Engineer: The target is the dihydroxyacetone kinase regulator from Lactobacillaceae.

Target sequence: MPTQTTKQILGQTLKTMMQTTSLDHITIDKLAEAAHINRNTFYYHFDDIHSLLDWVYQQDVIVALRRESSIDHWQEAYQLMLTYIATNRQFCQNTFRSLSRSALDDVLYHYAGEMVTGVVDSIDPFTPPLLREAIKNFYGHAIAAQVTQWLENDLQESQASMIHKASVMLDGTFAHIIKQGKKDRFYGDR

Starting nanobody, numbered sequentially along the chain: ELQLVESGGGLVQAGGSLTVSCAASGRIKDYSFVGWSRQAPGKERELVAVISRSGRIQYADTVKGRFTISRDNAKNTLYLQMNSLKPEDTAMYYCAARDAGNMRTVYWGQGTQVTVSG

Predicted starting complex, target first:
Amino acid sequence: MPTQTTKQILGQTLKTMMQTTSLDHITIDKLAEAAHINRNTFYYHFDDIHSLLDWVYQQDVIVALRRESSIDHWQEAYQLMLTYIATNRQFCQNTFRSLSRSALDDVLYHYAGEMVTGVVDSIDPFTPPLLREAIKNFYGHAIAAQVTQWLENDLQESQASMIHKASVMLDGTFAHIIKQGKKDRFYGDR
Amino acid sequence: ELQLVESGGGLVQAGGSLTVSCAASGRIKDYSFVGWSRQAPGKERELVAVISRSGRIQYADTVKGRFTISRDNAKNTLYLQMNSLKPEDTAMYYCAARDAGNMRTVYWGQGTQVTVSG
């Protein structure tokens, strides 16, 4: 077995505990005990359980983003996001139902935002920066909301249906919005 | 702050060829994208060709098969070889580079004019 870092051990321990225990009932003392580390070692790395949870989600997302080195294939990127949620259903649903839900919300928006900017870059990587950010914020939140609604509905909609719906809504949309935004007095600045 | 200086523009007959160059003041291989855009009078600036940091190349449909982008990382120079030129290729050609940082700043040159007659 490869040697794990302390952060990796804490993250894996948290994920394991969340299979049977609500996140809001997991204390740092119980987490540290389960991980065979002391409380001070936990605080060396993380401020609280929420910051550990943030780190776990960000690690998982970084792996997925590295696989999408050519982000102009947004359907593949979206499929990876949906597959991650489905594969980690209990972990994600436990987070979603907890006081730490924002850890999941934030990583979903981060991933959706990177997916949107990848599509923008595939069309014109020299899109004016303010326009690029506005497109990212508007559509990144829309996509993230589709995923959180899917979680709220216990993943009832199939992944194929989720991707098909997004393709109907987004086909040709970004090329049009980029062209219109470049004409805009405020957003079209070089 | 990156400086980009284009050169090599001029007047060329339809069907002819021309190469434009862009000299950069810094290491162009460190930028997330480097490339060319163009703007004809009364038209919006449009992407022509781009190289990503990983080396992936993309062309606008209107120039695909006729134009070739390349870079020389040792000389920090970007090239655009334009073949089979048409009057509709007439435009000011701009070199651009996008920063890999969080601000994702786009740096532009002042442009070089390409005019295709006939």
């Amino acid at each position: 077995m490869p040697t794990q870092t302390t952060k990796q051990i804490l993250g894996q321990t948290l994920k394991t505990m969340m299979q049977t225990t609500s996140l809001d009932h997991i204390t740092i003392d119980k987490l540290a005990e389960a991980a065979h580390i002391n409380r001070n070692t936990f605080y060396y790395h993380f401020d609280d359980i929420h910051s550990l949870l943030d780190w776990v989600y960000q690690q998982d997302v970084i792996v997925a983003l590295r696989r999408e080195s050519s982000i102009d294939h947004w359907q593949e990127a979206y499929q990876l996001m949906l597959t991650y949620i489905a594969t980690n259903r209990q972990f994600c649903q436990n987070t979603f139902r907890s006081l730490s839900r924002s850890a999941l919300d934030d990583v979903l928006y981060h991933y959706a935002g990177e997916m949107v900017t990848g599509v923008v870059d595939s069309i014109d990587p020299f899109t004016p920066p303010l326009l690029r950010e506005a497109i990212k914020n508007f559509y990144g939140h829309a996509i993230a909301a589709q995923v959180t609604q899917w979680l709220e509905n216990d993943l009832q909609e199939s992944q194929a249906s989720m991707i098909h719906k997004a393709s109907v809504m987004l086909d040709g949309t970004f090329a049009h919005i980029i062209k219109q935004g470049k004409k805009d007095r405020f957003y079209g600045d070089r | 702050e990156l400086q980009l200086v284009e050169s090599g523009g001029g007047l060329v007959q339809a069907g002819g060829s021309l190469t434009v160059s862009c000299a950069a003041s810094g290491r162009i291989k460190d930028y997330s994208f480097v490339g060319w855009s163009r703007q004809a009078p009364g038209k919006e600036r449009e992407l022509v060709a781009v190289i990503s940091r990983s080396g992936r190349i993309q062309y606008a449909d209107t120039v695909k098969g006729r134009f070739t982008i390349s870079r020389d990382n040792a000389k920090n120079t970007l090239y655009l070889q334009m073949n089979s030129l048409k009057p509709e290729d007439t435009a000011m050609y701009y070199c651009a580079a996008r920063d890999a940082g969080n601000m994702r700043t786009v740096y532009w040159g002042q442009g070089t004019q390409v005019t295709v007659s006939g």

Analyst: Every structure and effect on binding here is a model's prediction, presumably reasonable but not measured.

Engineer: For the first round, I'm deciding whether to order Q58H/A96F/V106I. Does it bind better or worse than the starting design, our reference?

Analyst: Far worse, by prediction. In the reference, binder Ala96 and Val106 both rest against target Phe126, and binder Gln58 hydrogen-bonds to the backbone of target Ser122. The variant has no reliable placement. Crowding around that target ring is plausible, but the three mutations can't be separated.

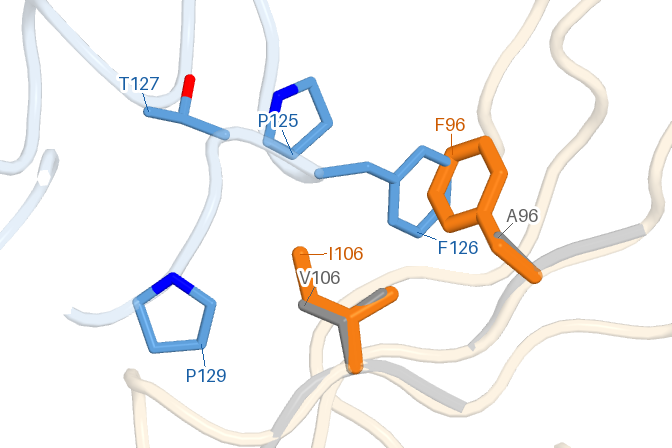
V106I and A96F laid onto the reference pose near target Pro125, Phe126, Thr127 and Pro129, with old side chains gray, new ones orange and target residues blue. Throughout, dashed lines are the polar contacts of just the one model drawn; the text follows the consensus of the predictions, so the two can differ.

Engineer: True or false: relative to the reference, G35D would favor binding.

Analyst: False; it is predicted to disfavor binding strongly. Binder Gly35, in CDR1, only grazes target Phe126, and with aspartate there the model can't settle on a complex. Glycine probably leaves room for the ring, whereas aspartate would push a charge against it.

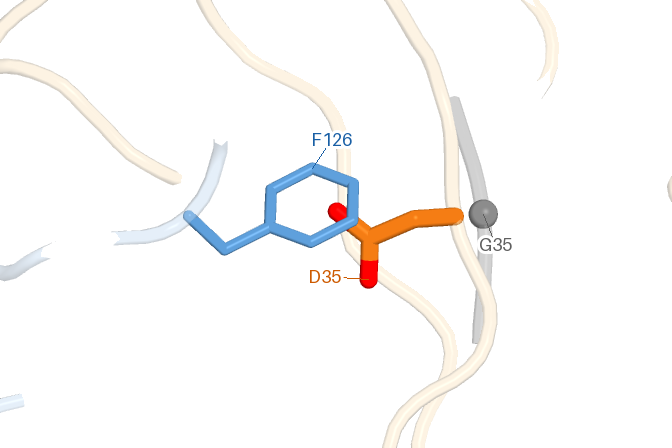
G35D superimposed on the reference pose beside target Phe126.

Engineer: Does F33G/G35R/Q58S weaken binding?

Analyst: Yes, predicted binding falls sharply. Binder Phe33 lies against target Asp121, Pro125 and Phe126, and glycine removes that surface. Meanwhile, binder Arg35 adds bulk and charge, and Ser58 may be too short to reach the target backbone. Any of these could contribute, and no dependable pose emerges.

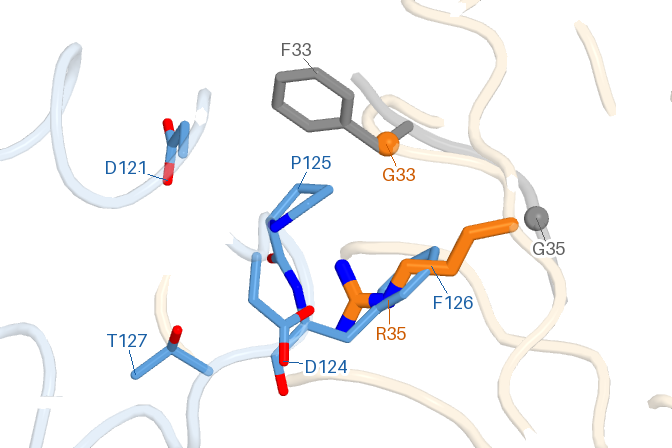
F33G and G35R overlaid on the reference pose, with target Asp121, Asp124, Pro125, Phe126 and Thr127.

Engineer: Suppose A97I/R104Y/V106A were present. Would this become a poorer binder?

Analyst: Yes, a much poorer one in the model. In the reference's CDR3, Ala97 brushes target Phe126, Arg104 leans on target Arg132, and Val106 covers target Phe126 and Pro129. Trimming the valine could cost nonpolar contact, but with three mutations and an uncertain pose, the cause stays open.

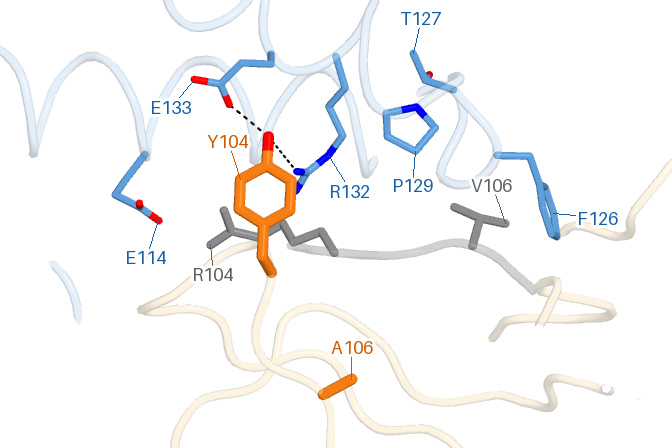
R104Y and V106A, with target residues including Phe126, Pro129 and Arg132.

Engineer: Imagine a version that differs from the reference only by A96L. How would its affinity compare?

Analyst: Its predicted affinity is far lower. The methyl group of binder Ala96 already meets target Phe126, and leucine alone is enough to leave the complex unresolved. I infer that space is tight there, so extra hydrophobic bulk gets in the ring's way.

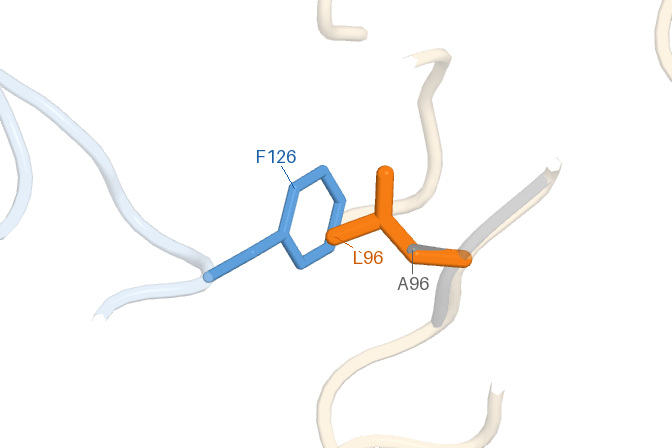
A96L laid onto the reference pose next to target Phe126.

Engineer: Which direction does binding move with V106T?

Analyst: Upward, in the prediction, so this becomes the reference. Threonine is about valine's size but more polar, and binder Thr106 keeps the contact with target Phe126 while losing Pro129. In the binder's framework, Glu44 now touches target Lys182, and Arg45 gains a backbone hydrogen bond to that lysine while leaving target Arg190. The gain may come from these distant adjustments, since the local change doesn't explain it.

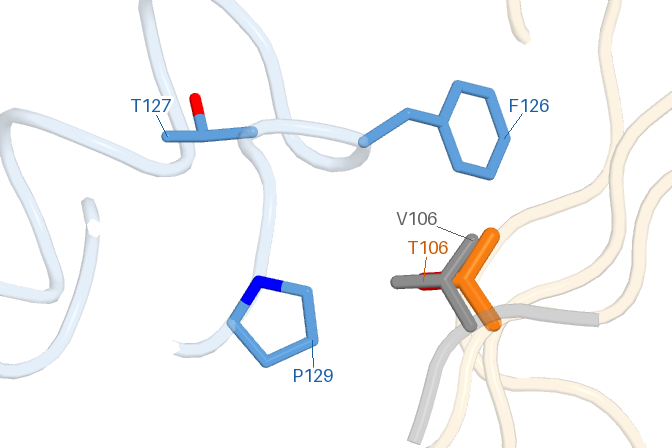
V106T beside target Phe126, Thr127 and Pro129.

Engineer: I'm considering ordering R104Y on top of that. Does it bind better or worse than the new reference?

Analyst: Worse; modelled binding drops steeply. Binder Arg104 sits near target Arg132, so removing a like charge might seem helpful. Yet the tyrosine only skims target Pro129, and binder Glu44 loses its contacts with target Lys179 and Lys182. In this background, the ring seems to gain too little to offset those losses.

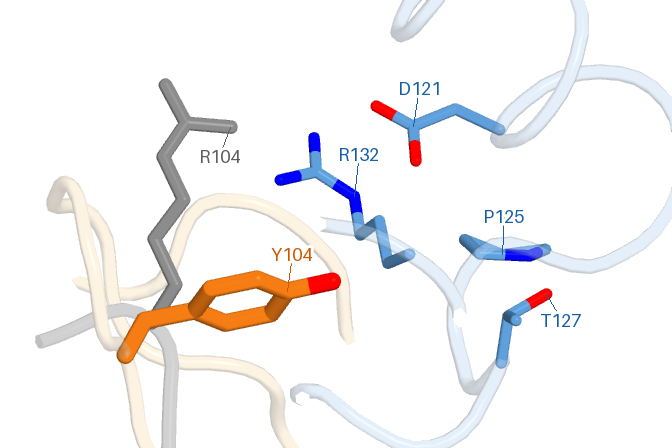
R104Y with target Asp121, Pro125, Thr127 and Arg132.

Engineer: True or false: V50M/A96W/R98W would favor binding.

Analyst: False; binding is expected to suffer badly. Binder Arg98 forms a salt bridge with target Asp121, hydrogen-bonds to the backbone of target Pro125 and lies against target Phe126. Tryptophan can't supply that salt bridge, and the other mutations enlarge side chains that already meet the same target ring. The model finds no convincing arrangement for the combination.

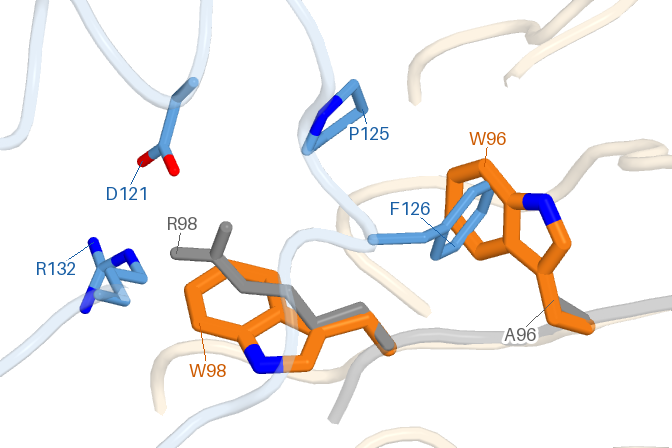
R98W and A96W superimposed on the reference pose, with target Asp121, Pro125, Phe126 and Arg132.

Engineer: Does V50I weaken binding?

Analyst: Yes, it is predicted to. Binder Val50, in CDR2, touches target Pro125 and Phe126, and isoleucine touches both as well. Binder Arg104 even gains a salt bridge with target Glu114. The contacts don't explain the decline, though the extra carbon may disturb a close fit.

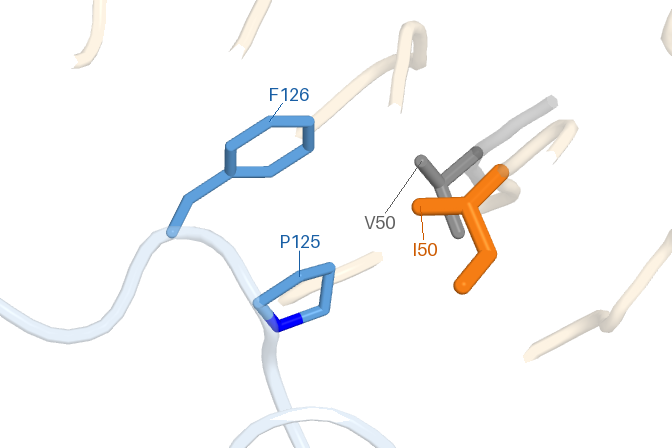
V50I beside target Pro125 and Phe126.

Engineer: Suppose the reference carried G35R/Q58P/R98A. Would it be a poorer binder?

Analyst: Yes, far poorer by prediction, with no trustworthy pose. Binder Gln58 hydrogen-bonds to the backbone of target Ser122 and Ile123, and proline has no donor to offer. Binder Ala98 gives up the salt bridge to target Asp121, while Arg35 may crowd target Phe126. Their separate costs are unknown.

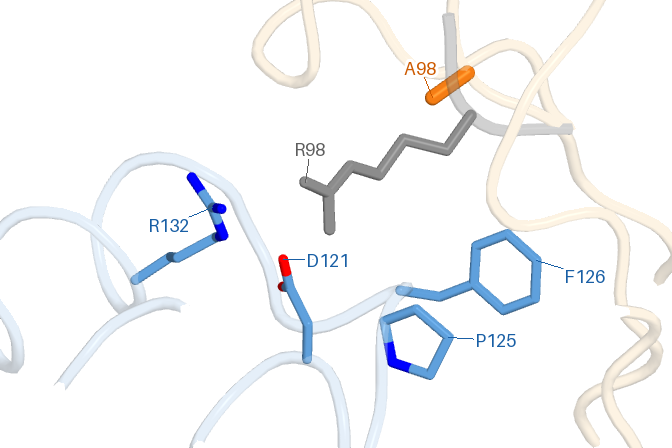
R98A overlaid on the reference pose near target Asp121, Pro125, Phe126 and Arg132.

Engineer: Picture the reference with only A96M/R98F/T106W changed. How would its affinity compare?

Analyst: Its computed affinity is much lower. All three binder positions border target Phe126, and the variant can't be placed with confidence. Two small side chains become large and the arginine's polar bonds are forfeited, so crowding and lost charge pairing are both plausible.

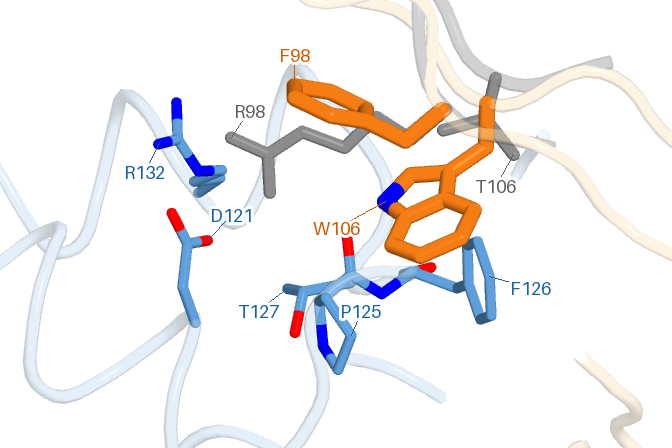
R98F and T106W laid onto the reference pose, with target Asp121, Pro125, Phe126, Thr127 and Arg132.

Engineer: Which way does binding move with R56N/A96F/R104Y?

Analyst: Sharply downward in the model, which gives no clear complex. Binder Arg56 pairs with target Asp72, and neutral asparagine can't keep that salt bridge. The set also enlarges binder Ala96 beside target Phe126 and includes R104Y, already unfavorable alone in this reference.

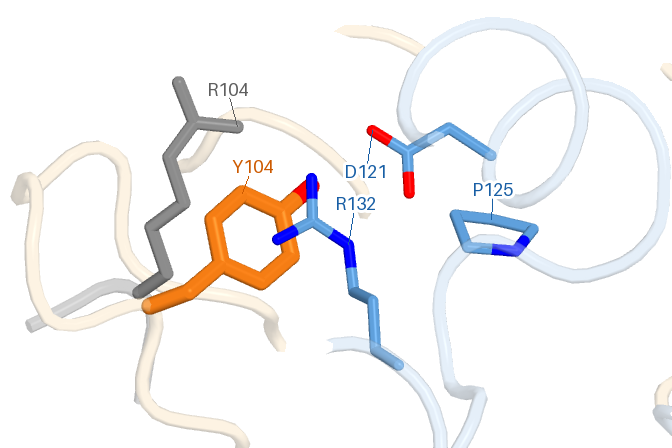
R104Y superimposed on the reference pose near target Asp121, Pro125 and Arg132.

Engineer: If I order A96Y alone, should I expect better or worse binding?

Analyst: Expect much worse. Binder Ala96 fits against target Phe126, while the tyrosine variant has no settled pose. An aliphatic and an aromatic replacement now give the same result on their own, which points to size as the problem.

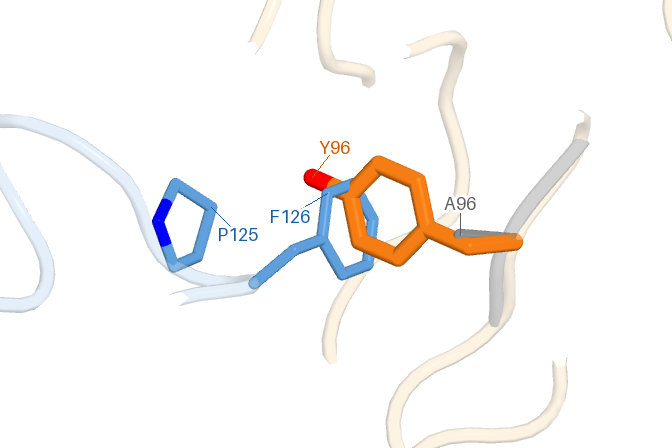
A96Y overlaid on the reference pose beside target Pro125 and Phe126.

Engineer: True or false: M103K/R104Y/T106V would favor binding.

Analyst: True, according to the prediction, and all three carry into the new reference. Binder Val106 regains target Pro129 while keeping Phe126. Binder Tyr104 lies against target Arg132, replacing a like-charge pairing with a ring that suits arginine's flat, charged end. Binder Lys103 grazes target Pro129, where methionine has no consistent contact. Since R104Y fares badly in the variants with threonine or alanine at binder position 106, it may need valine there, though this round doesn't isolate that.

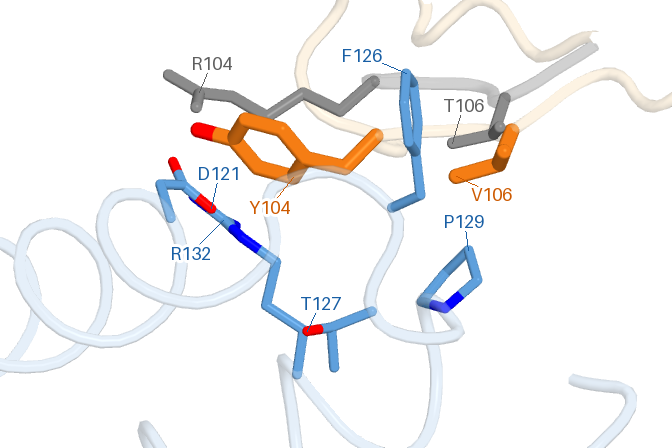
R104Y and T106V with target Asp121, Phe126, Thr127, Pro129 and Arg132.

Engineer: Does F33W/A96G/Y104H weaken binding?

Analyst: Yes, greatly, in the prediction, and the pose becomes uncertain. Binder Trp33 needs more room than phenylalanine against target Pro125 and Phe126. Binder Gly96 lacks the methyl that meets target Phe126, and binder His104 offers target Arg132 a smaller ring. I can't single out one cause.

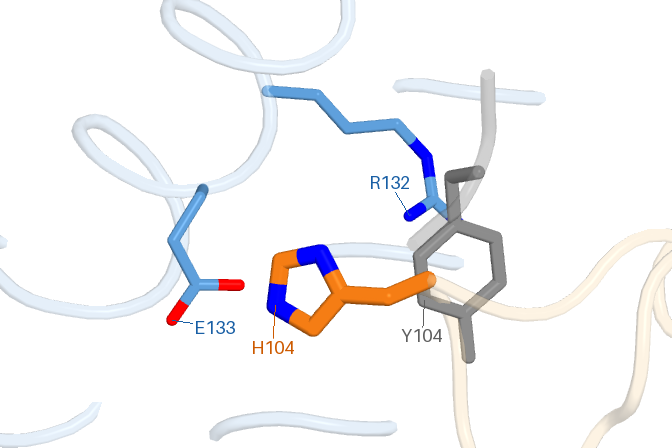
Y104H near target Arg132 and Glu133.

Engineer: Suppose V50L/Y104F/V106Y were present. Would the binder be poorer?

Analyst: Yes, it is predicted to be far poorer. Binder Tyr106 does spread along target Phe126 through Pro129, hydrogen-bonding to the backbone of target Pro125 and Thr127. But binder Leu50 loses target Phe126, binder Leu47 loses target Pro125, and binder Phe104 only skims target Pro129, Arg132 and Glu133. The new contacts may come at the expense of the loop's overall fit.

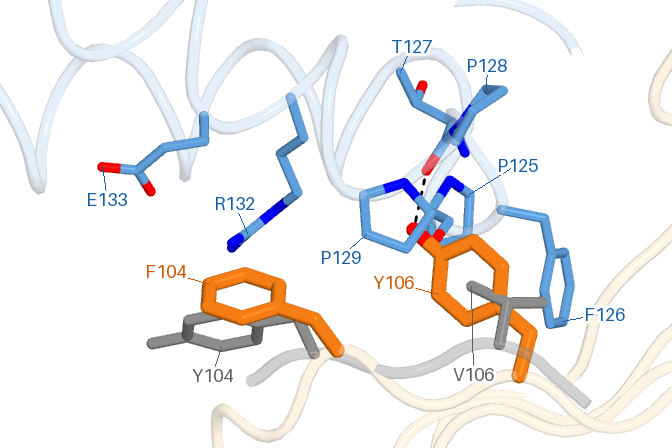
V106Y and Y104F with target Pro125 through Pro129, Arg132 and Glu133.

Engineer: Imagine a version differing from the reference only by F33Y/Q58K/K103M. How would its affinity compare?

Analyst: Its predicted affinity is higher, and it becomes the reference. Binder Tyr33 keeps an aromatic ring against target Pro125 and Phe126. Binder Lys58 preserves the hydrogen bond to the backbone of target Ser122 and now also rests against that residue. Binder Met103 trades a glancing touch on target Pro129 for nonpolar contact with target Leu130. The added packing may outweigh binder Glu44 leaving target Lys182, but no single mutation can take the credit.

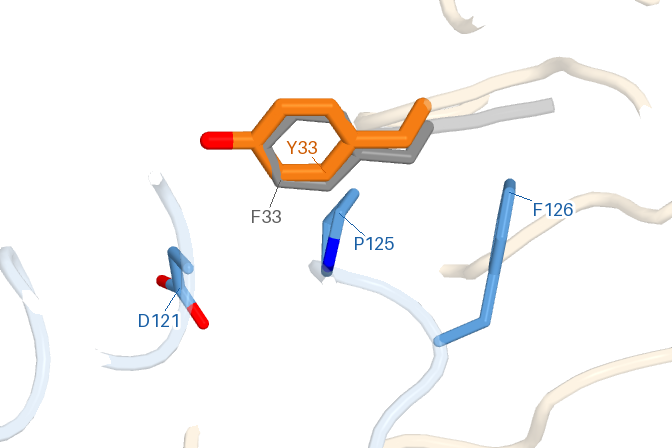
F33Y beside target Asp121, Pro125 and Phe126.

Engineer: Which design is best overall?

Analyst: That one, which differs from the start by F33Y/Q58K/R104Y. It is predicted to bind far better than the start, with moderate confidence in the interface.

Its sequence is: ELQLVESGGGLVQAGGSLTVSCAASGRIKDYSYVGWSRQAPGKERELVAVISRSGRIKYADTVKGRFTISRDNAKNTLYLQMNSLKPEDTAMYYCAARDAGNMYTVYWGQGTQVTVSG

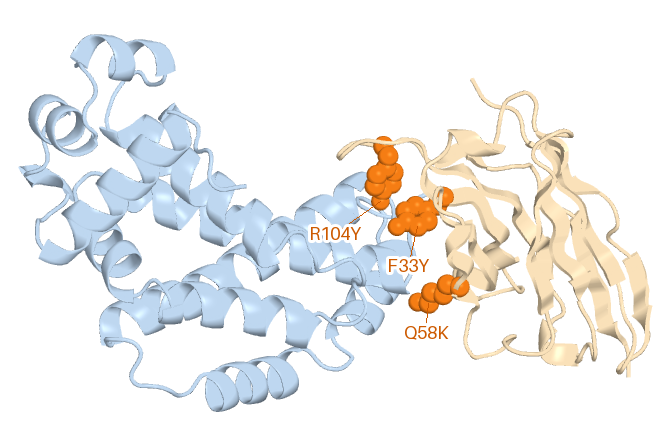
The whole final complex, with the target pale blue, the binder pale orange and side chains that differ from the start as orange spheres.

Engineer: What does this target want from a binder?

Analyst: The predictions favor a snug, mostly nonpolar pocket around the target's Pro125 and Phe126, lined by binder Tyr33, Leu47, Val50, Ala96, Val106 and Trp108. Binder Arg98 appears to secure that loop through a salt bridge to target Asp121 and a hydrogen bond to the backbone of target Pro125, although it is only ever replaced alongside other mutations.

Around the pocket, the favored design has a hydrogen-bond donor, Lys58, at target Ser122, a hydrophobic Met103 on target Leu130 and an acidic Glu44 paired with target Lys179. Its Tyr104 lies against target Pro129 and Arg132 and hydrogen-bonds to the backbone of target Thr127. That tyrosine appears in improved designs only alongside binder Val106, whereas Thr106 is preferred with binder Arg104.

The predictions argue for keeping the binder's Gly35 and Ala96 small and its Val50 unchanged. They favor avoiding charge at position 35 and extra bulk at 50 or 96. Less certainly, since the evidence comes from combined mutations, they also argue against a large aromatic at 106 or the loss of Arg98.